Q: The target is a bacterial polymerase nucleotidyl transferase domain-containing protein.

Target sequence: MINTEKIVIERFKTLLSERIGFHKLILFGSRARGEADPDSDLDVLVILDNQPTDSVRELISDCAWEAGFQYGIVVVPIVFSRREWEEGPERYSLLSQAVQAEGIPI

Starting binder: QDFYDLFRELLNELPDSSEDRELREFLEKDFDRFVKWVQRNSKRLFKELGISEEEFKALAYRNMERMFRRALKRFRERVARRRQ

The two are predicted to dock like this:
């Protein structure tokens, strides 16, 4: 994991914790696999305790923009409630398989 | 030039098709939200980053261009998969 990526991840986590509650954040995708280039997305699974409202989704999007802004890194939040992630159809998805294989809790 | 001139230039690179119209509408909505976010937060971000207004505008342009280029790339990949 590149030092700039770590700064952006920590900033994203801090911004989220100041504005909303979350259960878990997991880095996945090419950056989690160590296969990223400088232009790769920073893919983050965001698990919330409760079902996200539209306003919460917008707050998460705003946090992602702010975290990557200085460095031009695109942070891509993928948002689920804990119930959706653990009990919903996504637990059988390719996304769930990728997270299980390569996900890094952050 | 302002963000709208850059955005119009980027949009003019798109082929004219019904799938591209859907992409344009999506990008216009997300672009508007991003510009409003930049405007709302600019004074605070100047202070936090310790940079000039001109440097801030350059960062905003770079972020917008990267967001647009990635959205376009993802959209084109989706279209290519549908045609196979």
């Amino acid at each position: 994991m590149i030092n700039t990526e770590k700064i952006v991840i920590e900033r994203f986590k801090t911004l989220l914790s100041e504005r909303i509650g979350f259960h878990k954040l997991i880095l996945f995708g090419s950056r989690a696999r160590g296969e990223a280039d400088p232009d790769s997305d920073l893919d983050v699974l965001v698990i919330l305790d409760n079902q996200p409202t539209d306003s919460v989704r917008e707050l998460i999007s705003d946090c992602a923009w702010e975290a990557g802004f200085q460095y031009g890194i695109v942070v891509v939040p993928i948002v689920f409630s804990r119930r959706e992630w653990e009990e919903g159809p996504e637990r059988y998805s390719l996304l769930s398989q990728a997270v299980q294989a390569e996900g890094i809790p952050i | 030039q302002d963000f709208y001139d850059l955005f119009r230039e980027l949009l003019n690179e798109l082929p004219d098709s019904s799938e591209d119209r859907e992409l344009r509408e999506f990008l216009e909505k997300d672009f508007d939200r991003f510009v409003k976010w930049v405007q709302r937060n600019s004074k605070r971000l100047f202070k936090e980053l310790g940079i000039s207004e001109e440097e801030f505008k350059a960062l905003a342009y770079r972020n917008m261009e990267r967001m647009f280029r990635r959205a376009l790339k993802r959209f084109r990949e989706r279209v290519a998969r549908r045609r196979q």

All structures and binding outcomes here are computed predictions, not assay results.

What does N63L/R66K do to the binder?

A: Binder Asn63 touches target Phe69 and hydrogen-bonds to its backbone, while Arg66 pairs with target Asp39 and bonds to the Gly72 backbone. The mutant scores above the start and becomes the reference, the design that further replacements build on. Lys66 keeps both polar links, Leu63 keeps the Phe69 contact without the hydrogen bond, and both reach target Val74, as does binder Met67. Covering that nonpolar side chain probably helps.

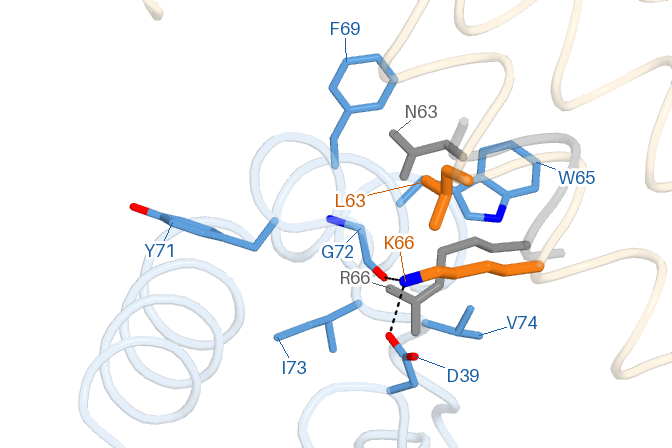
N63L/R66K near target Asp39, Phe69 and Val74, with old side chains gray, new ones orange and target residues blue. Here and below, any dashes link polar atoms that lie close in one sampled model; the description keeps to bonds found in a majority of the models.

Q: What about W37Y/L59Q?

A: Binder Trp37, in helix 2, lies against target Asp62, Trp65, Glu66 and Phe69; Leu59, in helix 3, meets target Phe69 and Gln70. Predicted binding is much weaker. Tyr37 hydrogen-bonds to target Glu66 but loses Phe69, and Gln59 bonds to the target's Gln70 backbone. The new bonds apparently cannot repay the lost nonpolar contact.

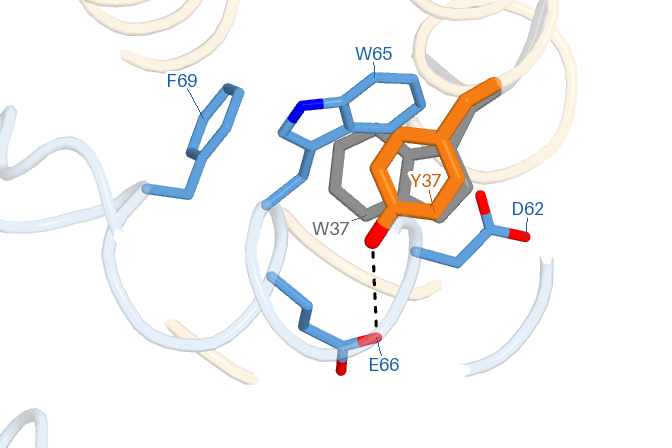
W37Y beside target Asp62, Trp65, Glu66 and Phe69.

Q: How does L63D/R70V fare?

A: Binder Leu63 covers target Phe69 and Val74, and Arg70 pairs with target Asp41 and touches Val76. This mutant scores far below the reference, with no reliable placement on the target. It plausibly suffers from putting a charge on a nonpolar patch while removing a salt bridge.

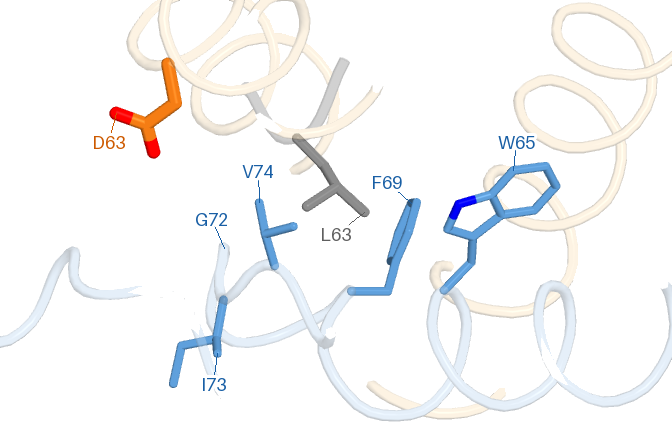
L63D overlaid on the reference pose, near target Phe69 and Val74.

Q: And W37E/L59N?

A: Binder Trp37 and Leu59 both touch target Phe69, with the tryptophan also spanning Asp62, Trp65 and Glu66. By the model, the mutant is far less likely to bind. Its position is uncertain, but a glutamate between two target acids would probably be repelled, and both replacements remove hydrophobic surface.

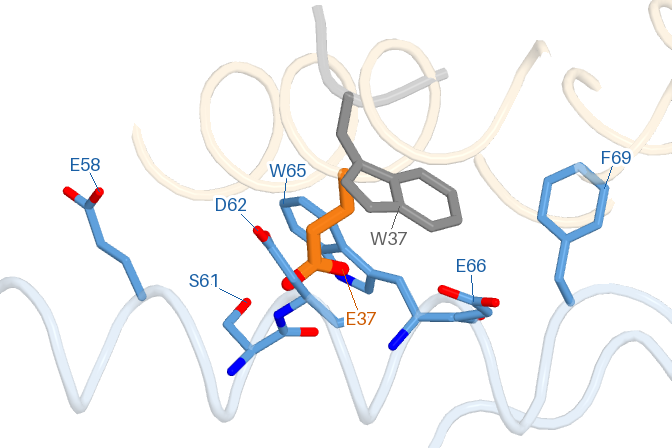
W37E overlaid on the reference pose, near target Asp62, Trp65 and Glu66.

Q: What happens with R40S/F56K?

A: Binder Arg40 only grazes target Asp62, while Phe56 rests against target Phe69. The modelled interaction gets weaker. Ser40 has no lasting contact and Lys56 hardly reaches Phe69, though binder Leu45 shifts onto that ring from target Glu66. Losing the contact between aromatic rings is a likely cost.

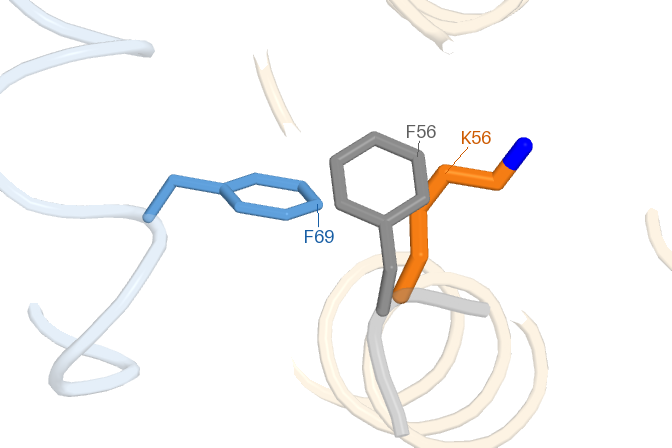
F56K beside target Phe69.

Q: What comes of W37F/F56Y?

A: Both original binder rings touch target Phe69, Trp37 as part of its broad footprint. Predicted binding is about the same, so the reference stays. Phe37 keeps target Asp62, Trp65 and Glu66 but loses Phe69, which Tyr56 still touches. These aromatic replacements seem to preserve enough packing.

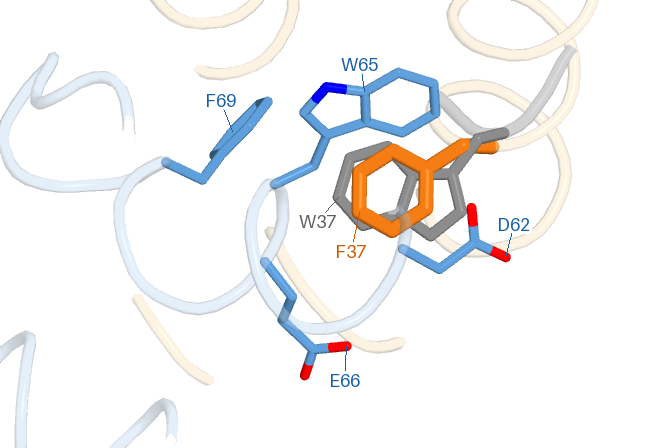
W37F with target Asp62, Trp65, Glu66 and Phe69.

Q: How about F56L/K66R?

A: Binder Phe56 meets target Phe69; Lys66 engages target Asp39, Gly72 and Val74. The pair is predicted to impair binding. Leu56 still touches Phe69, while Arg66 moves its salt bridge to target Asp41 and adds backbone hydrogen bonds to Asp39 and Ser40. The contacts do not clearly explain the decline, though losing the ring at binder position 56 may matter.

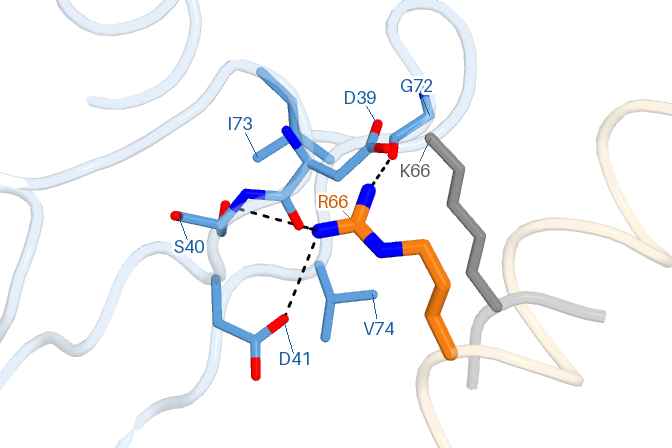
K66R near target Asp39, Ser40, Asp41 and Gly72.

Q: What does R33G/W37M do?

A: Binder Arg33 pairs with target Asp62, hydrogen-bonds to Ser61 and touches Glu58 and Trp65; binder Trp37 also lies on Trp65 and its neighbours. Predicted binding is far weaker, and no dependable complex emerges. Glycine removes the side chain and may loosen helix 2, while methionine lacks tryptophan's broad, flat face.

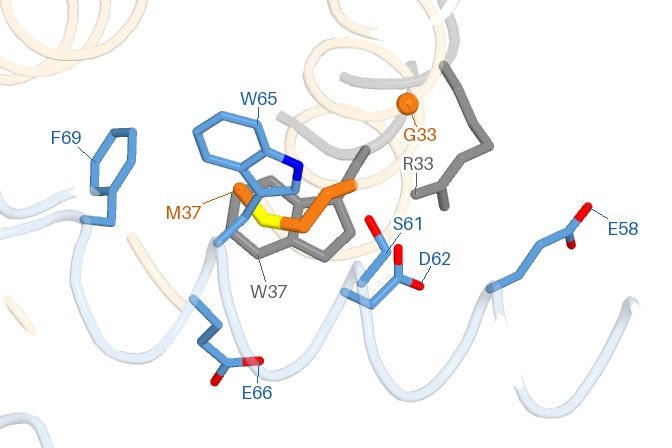
R33G/W37M near target Ser61, Asp62, Trp65 and Phe69.

Q: And F56Q/K66E?

A: Binder Phe56 contacts target Phe69, and Lys66 forms a salt bridge with target Asp39. The mutant scores far below the reference. The model cannot place it with confidence, perhaps because glutamate repels Asp39 while glutamine gives up aromatic packing.

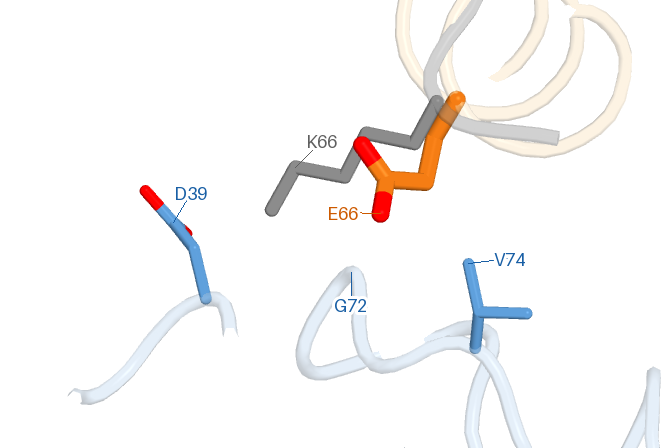
K66E overlaid on the reference pose, near target Asp39, Gly72 and Val74.

Q: What is the effect of E48L/L63Y?

A: Binder Glu48 sits near the like-charged target Glu66, and Leu63 touches target Phe69 and Val74. The modelled interaction is essentially unchanged, and neither replacement is kept. Leu48 makes no consistent contact. Tyr63 spreads from target Trp65 to Val74 and bonds to the Ile73 backbone, while binder Ala60 loses Phe69. There seems to be room for a ring, without a net gain in this pair.

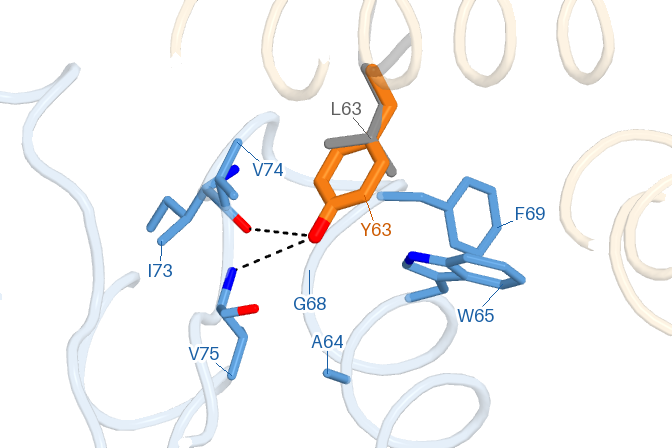
L63Y among target Trp65, Phe69, Ile73 and Val74.

Q: How does R44M/L45Y compare?

A: Binder Arg44 pairs with target Glu66, although target Arg11 and Arg19 are close; binder Leu45 also touches Glu66. The modelled interaction gets much weaker. Met44 only brushes Glu66, and Tyr45 lies on target Phe69 instead. The hold on Glu66 may be worth more than relief from nearby positive charges.

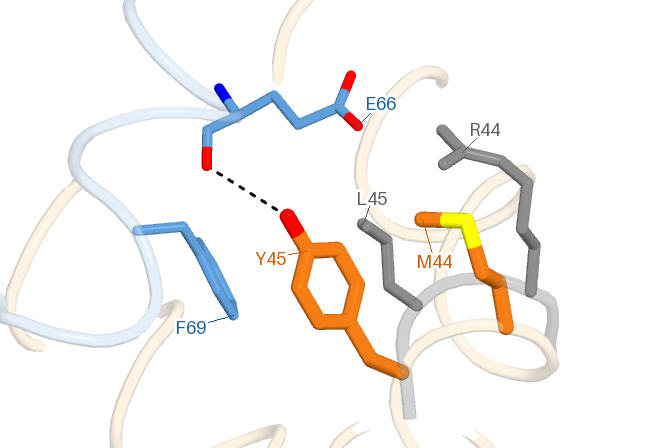
R44M/L45Y beside target Glu66 and Phe69.

Q: What about D30L/L49F?

A: In helix 2, binder Asp30 scarcely reaches target Trp65, and Leu49 touches target Gln70. The pair is predicted to improve binding, and this mutant becomes the reference. Leu30 now rests on Trp65, and Phe49 contacts target Phe69 as well as Gln70. Fuller burial of the two target rings is the likely reason, though neither replacement can be credited alone.

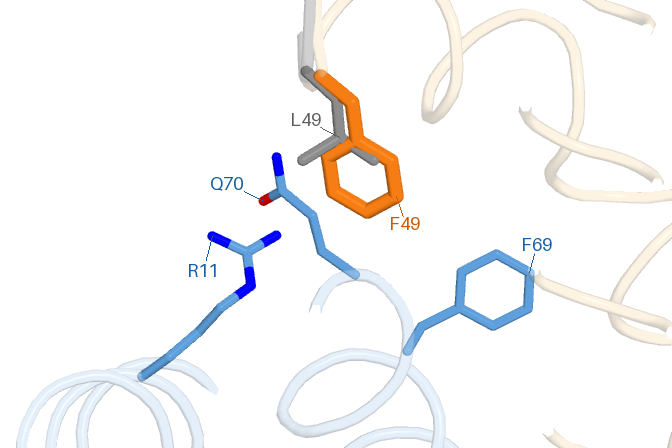
L49F near target Arg11, Phe69 and Gln70.

Q: What happens with R44D/K66L?

A: Binder Arg44 and Lys66 form salt bridges with target Glu66 and Asp39, respectively. By the model, this mutant is much less likely to bind, and its arrangement is unresolved. Both positive partners are gone, and the new aspartate probably repels Glu66.

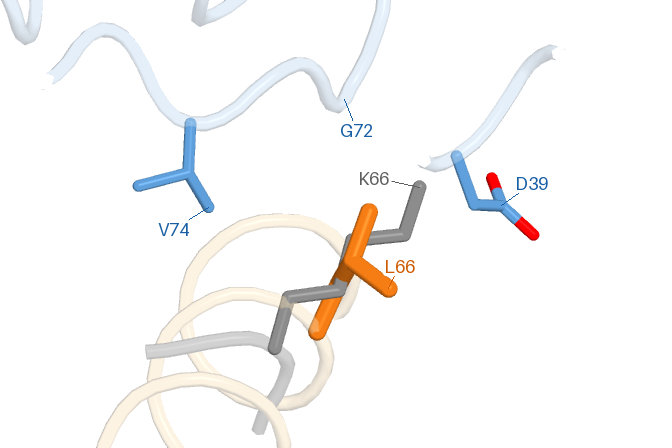
K66L overlaid on the reference pose, near target Asp39, Gly72 and Val74.

Q: And R33V/L63V?

A: Binder Arg33 engages target Ser61, Asp62 and Trp65, while Leu63 covers target Phe69 and Val74. Predicted binding is much weaker, with no trustworthy structure to inspect. Valine cannot supply arginine's polar links, and its short, beta-branched side chain may suit both helices poorly.

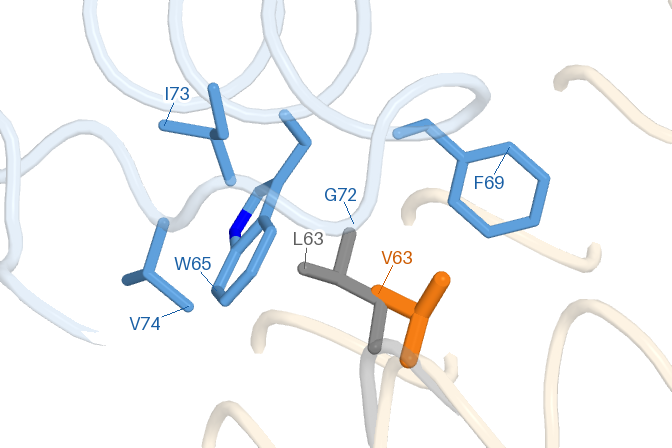
L63V near target Trp65, Phe69 and Val74.

Q: How does F56Y/L63M fare?

A: Binder Phe56 and Leu63 share target Phe69, with the leucine also on Val74. The mutant scores about level with the reference, which is retained. Tyr56 stays on Phe69, and Met63 adds target Gly72 and Ile73 to leucine's contacts. Both positions appear to tolerate similar chemistry.

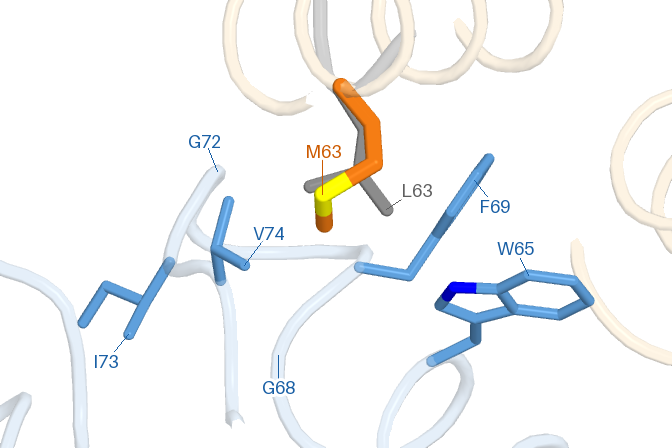
L63M among target Phe69, Gly72, Ile73 and Val74.

Q: What comes of L59Y/R62E?

A: Binder Leu59 lies on target Phe69 and Gln70; Arg62 skims target Asp39, Tyr71 and Gly72. These replacements are predicted to impair binding greatly. Tyr59 bonds to the target backbone at Phe69 and Gly72 but leaves Gln70, and Glu62 finds no stable partner. Despite some new contacts elsewhere, binder Arg33 loses target Ser61, Asp62 and Trp65, suggesting that the added bulk or reversed charge shifts the binder.

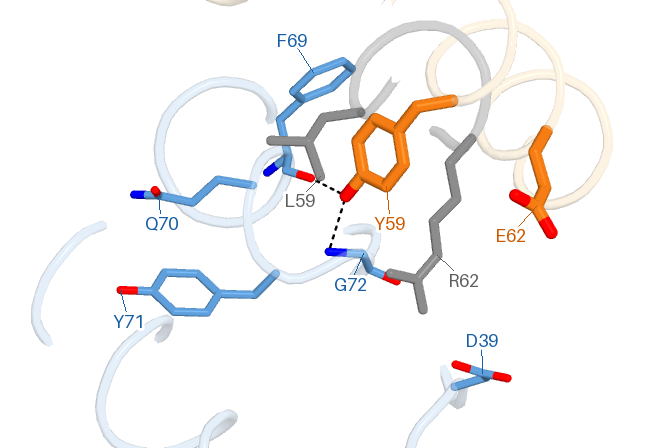
L59Y/R62E near target Asp39, Phe69, Gln70 and Gly72.

Q: What does R44K/E48H do?

A: Binder Arg44 pairs with target Glu66, and Glu48 with target Arg11. The mutant scores far below the reference. Lys44 keeps its salt bridge, but His48 has no regular contact and binder Leu45 loses Glu66. The missing Arg11 link may contribute, though E48L was tolerated in another pair, so the size of the drop is not well explained.

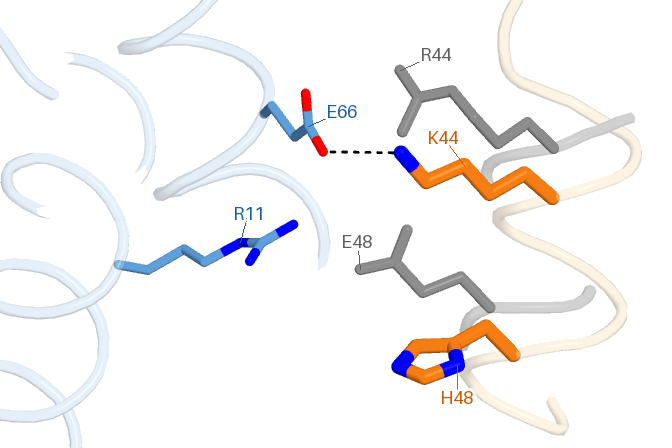
R44K/E48H beside target Arg11 and Glu66.

Q: How about F49L/M67Y?

A: Binder Phe49 touches target Phe69 and Gln70, and Met67 touches target Trp65. Predicted binding is weaker. Leu49 keeps the same partners, while Tyr67 adds target Val74 and a bond to the Val75 backbone. Binder Leu63 loses Val74, so tyrosine may crowd its neighbour, or the smaller Leu49 may cover less surface.

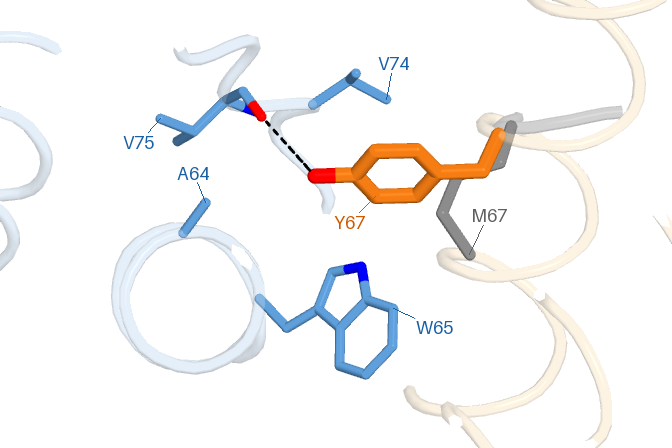
M67Y near target Trp65, Val74 and Val75.

Q: Which design is best overall?

A: The one carrying D30L/L49F/N63L/R66K. Its predicted binding is far stronger than the starting design's, and its interface is modelled with confidence.

Final binder: QDFYDLFRELLNELPDSSEDRELREFLEKLFDRFVKWVQRNSKRLFKEFGISEEEFKALAYRLMEKMFRRALKRFRERVARRRQ

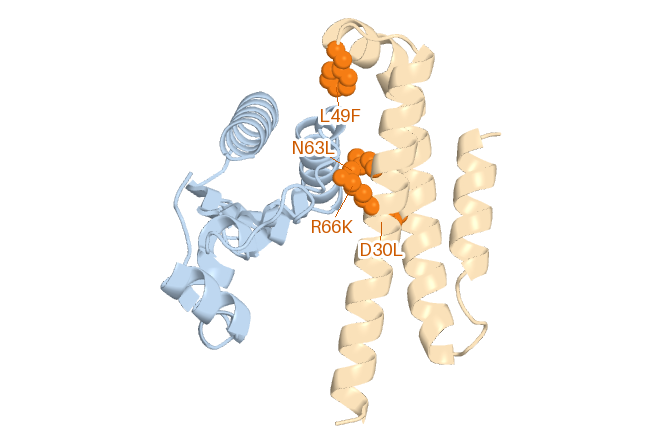
The whole final complex, with the target pale blue, the binder pale orange and the D30L/L49F/N63L/R66K side chains as orange spheres.

Q: What does this target want from a binder?

A: The predictions favor hydrophobic cover for target Trp65, Phe69 and Val74. Binder Leu30, Phe34, Trp37 and Met67 surround Trp65, while binder Phe49, Phe56, Leu59 and Leu63 gather around Phe69. Binder position 37 suits tryptophan or phenylalanine, 56 an aromatic ring, 59 leucine, and 63 leucine, methionine or tyrosine reaching target Val74.

Around that core, they favor complementary charges: binder Arg33 with target Asp62, Arg44 with target Glu66, Lys66 with target Asp39, Arg70 with target Asp41, and Glu48 with target Arg11. They disfavor acids facing the target's acids, removing its acids' positive partners, and trading core packing for hydrogen bonds. Because every mutant carries two replacements, these preferences for individual positions remain inferences.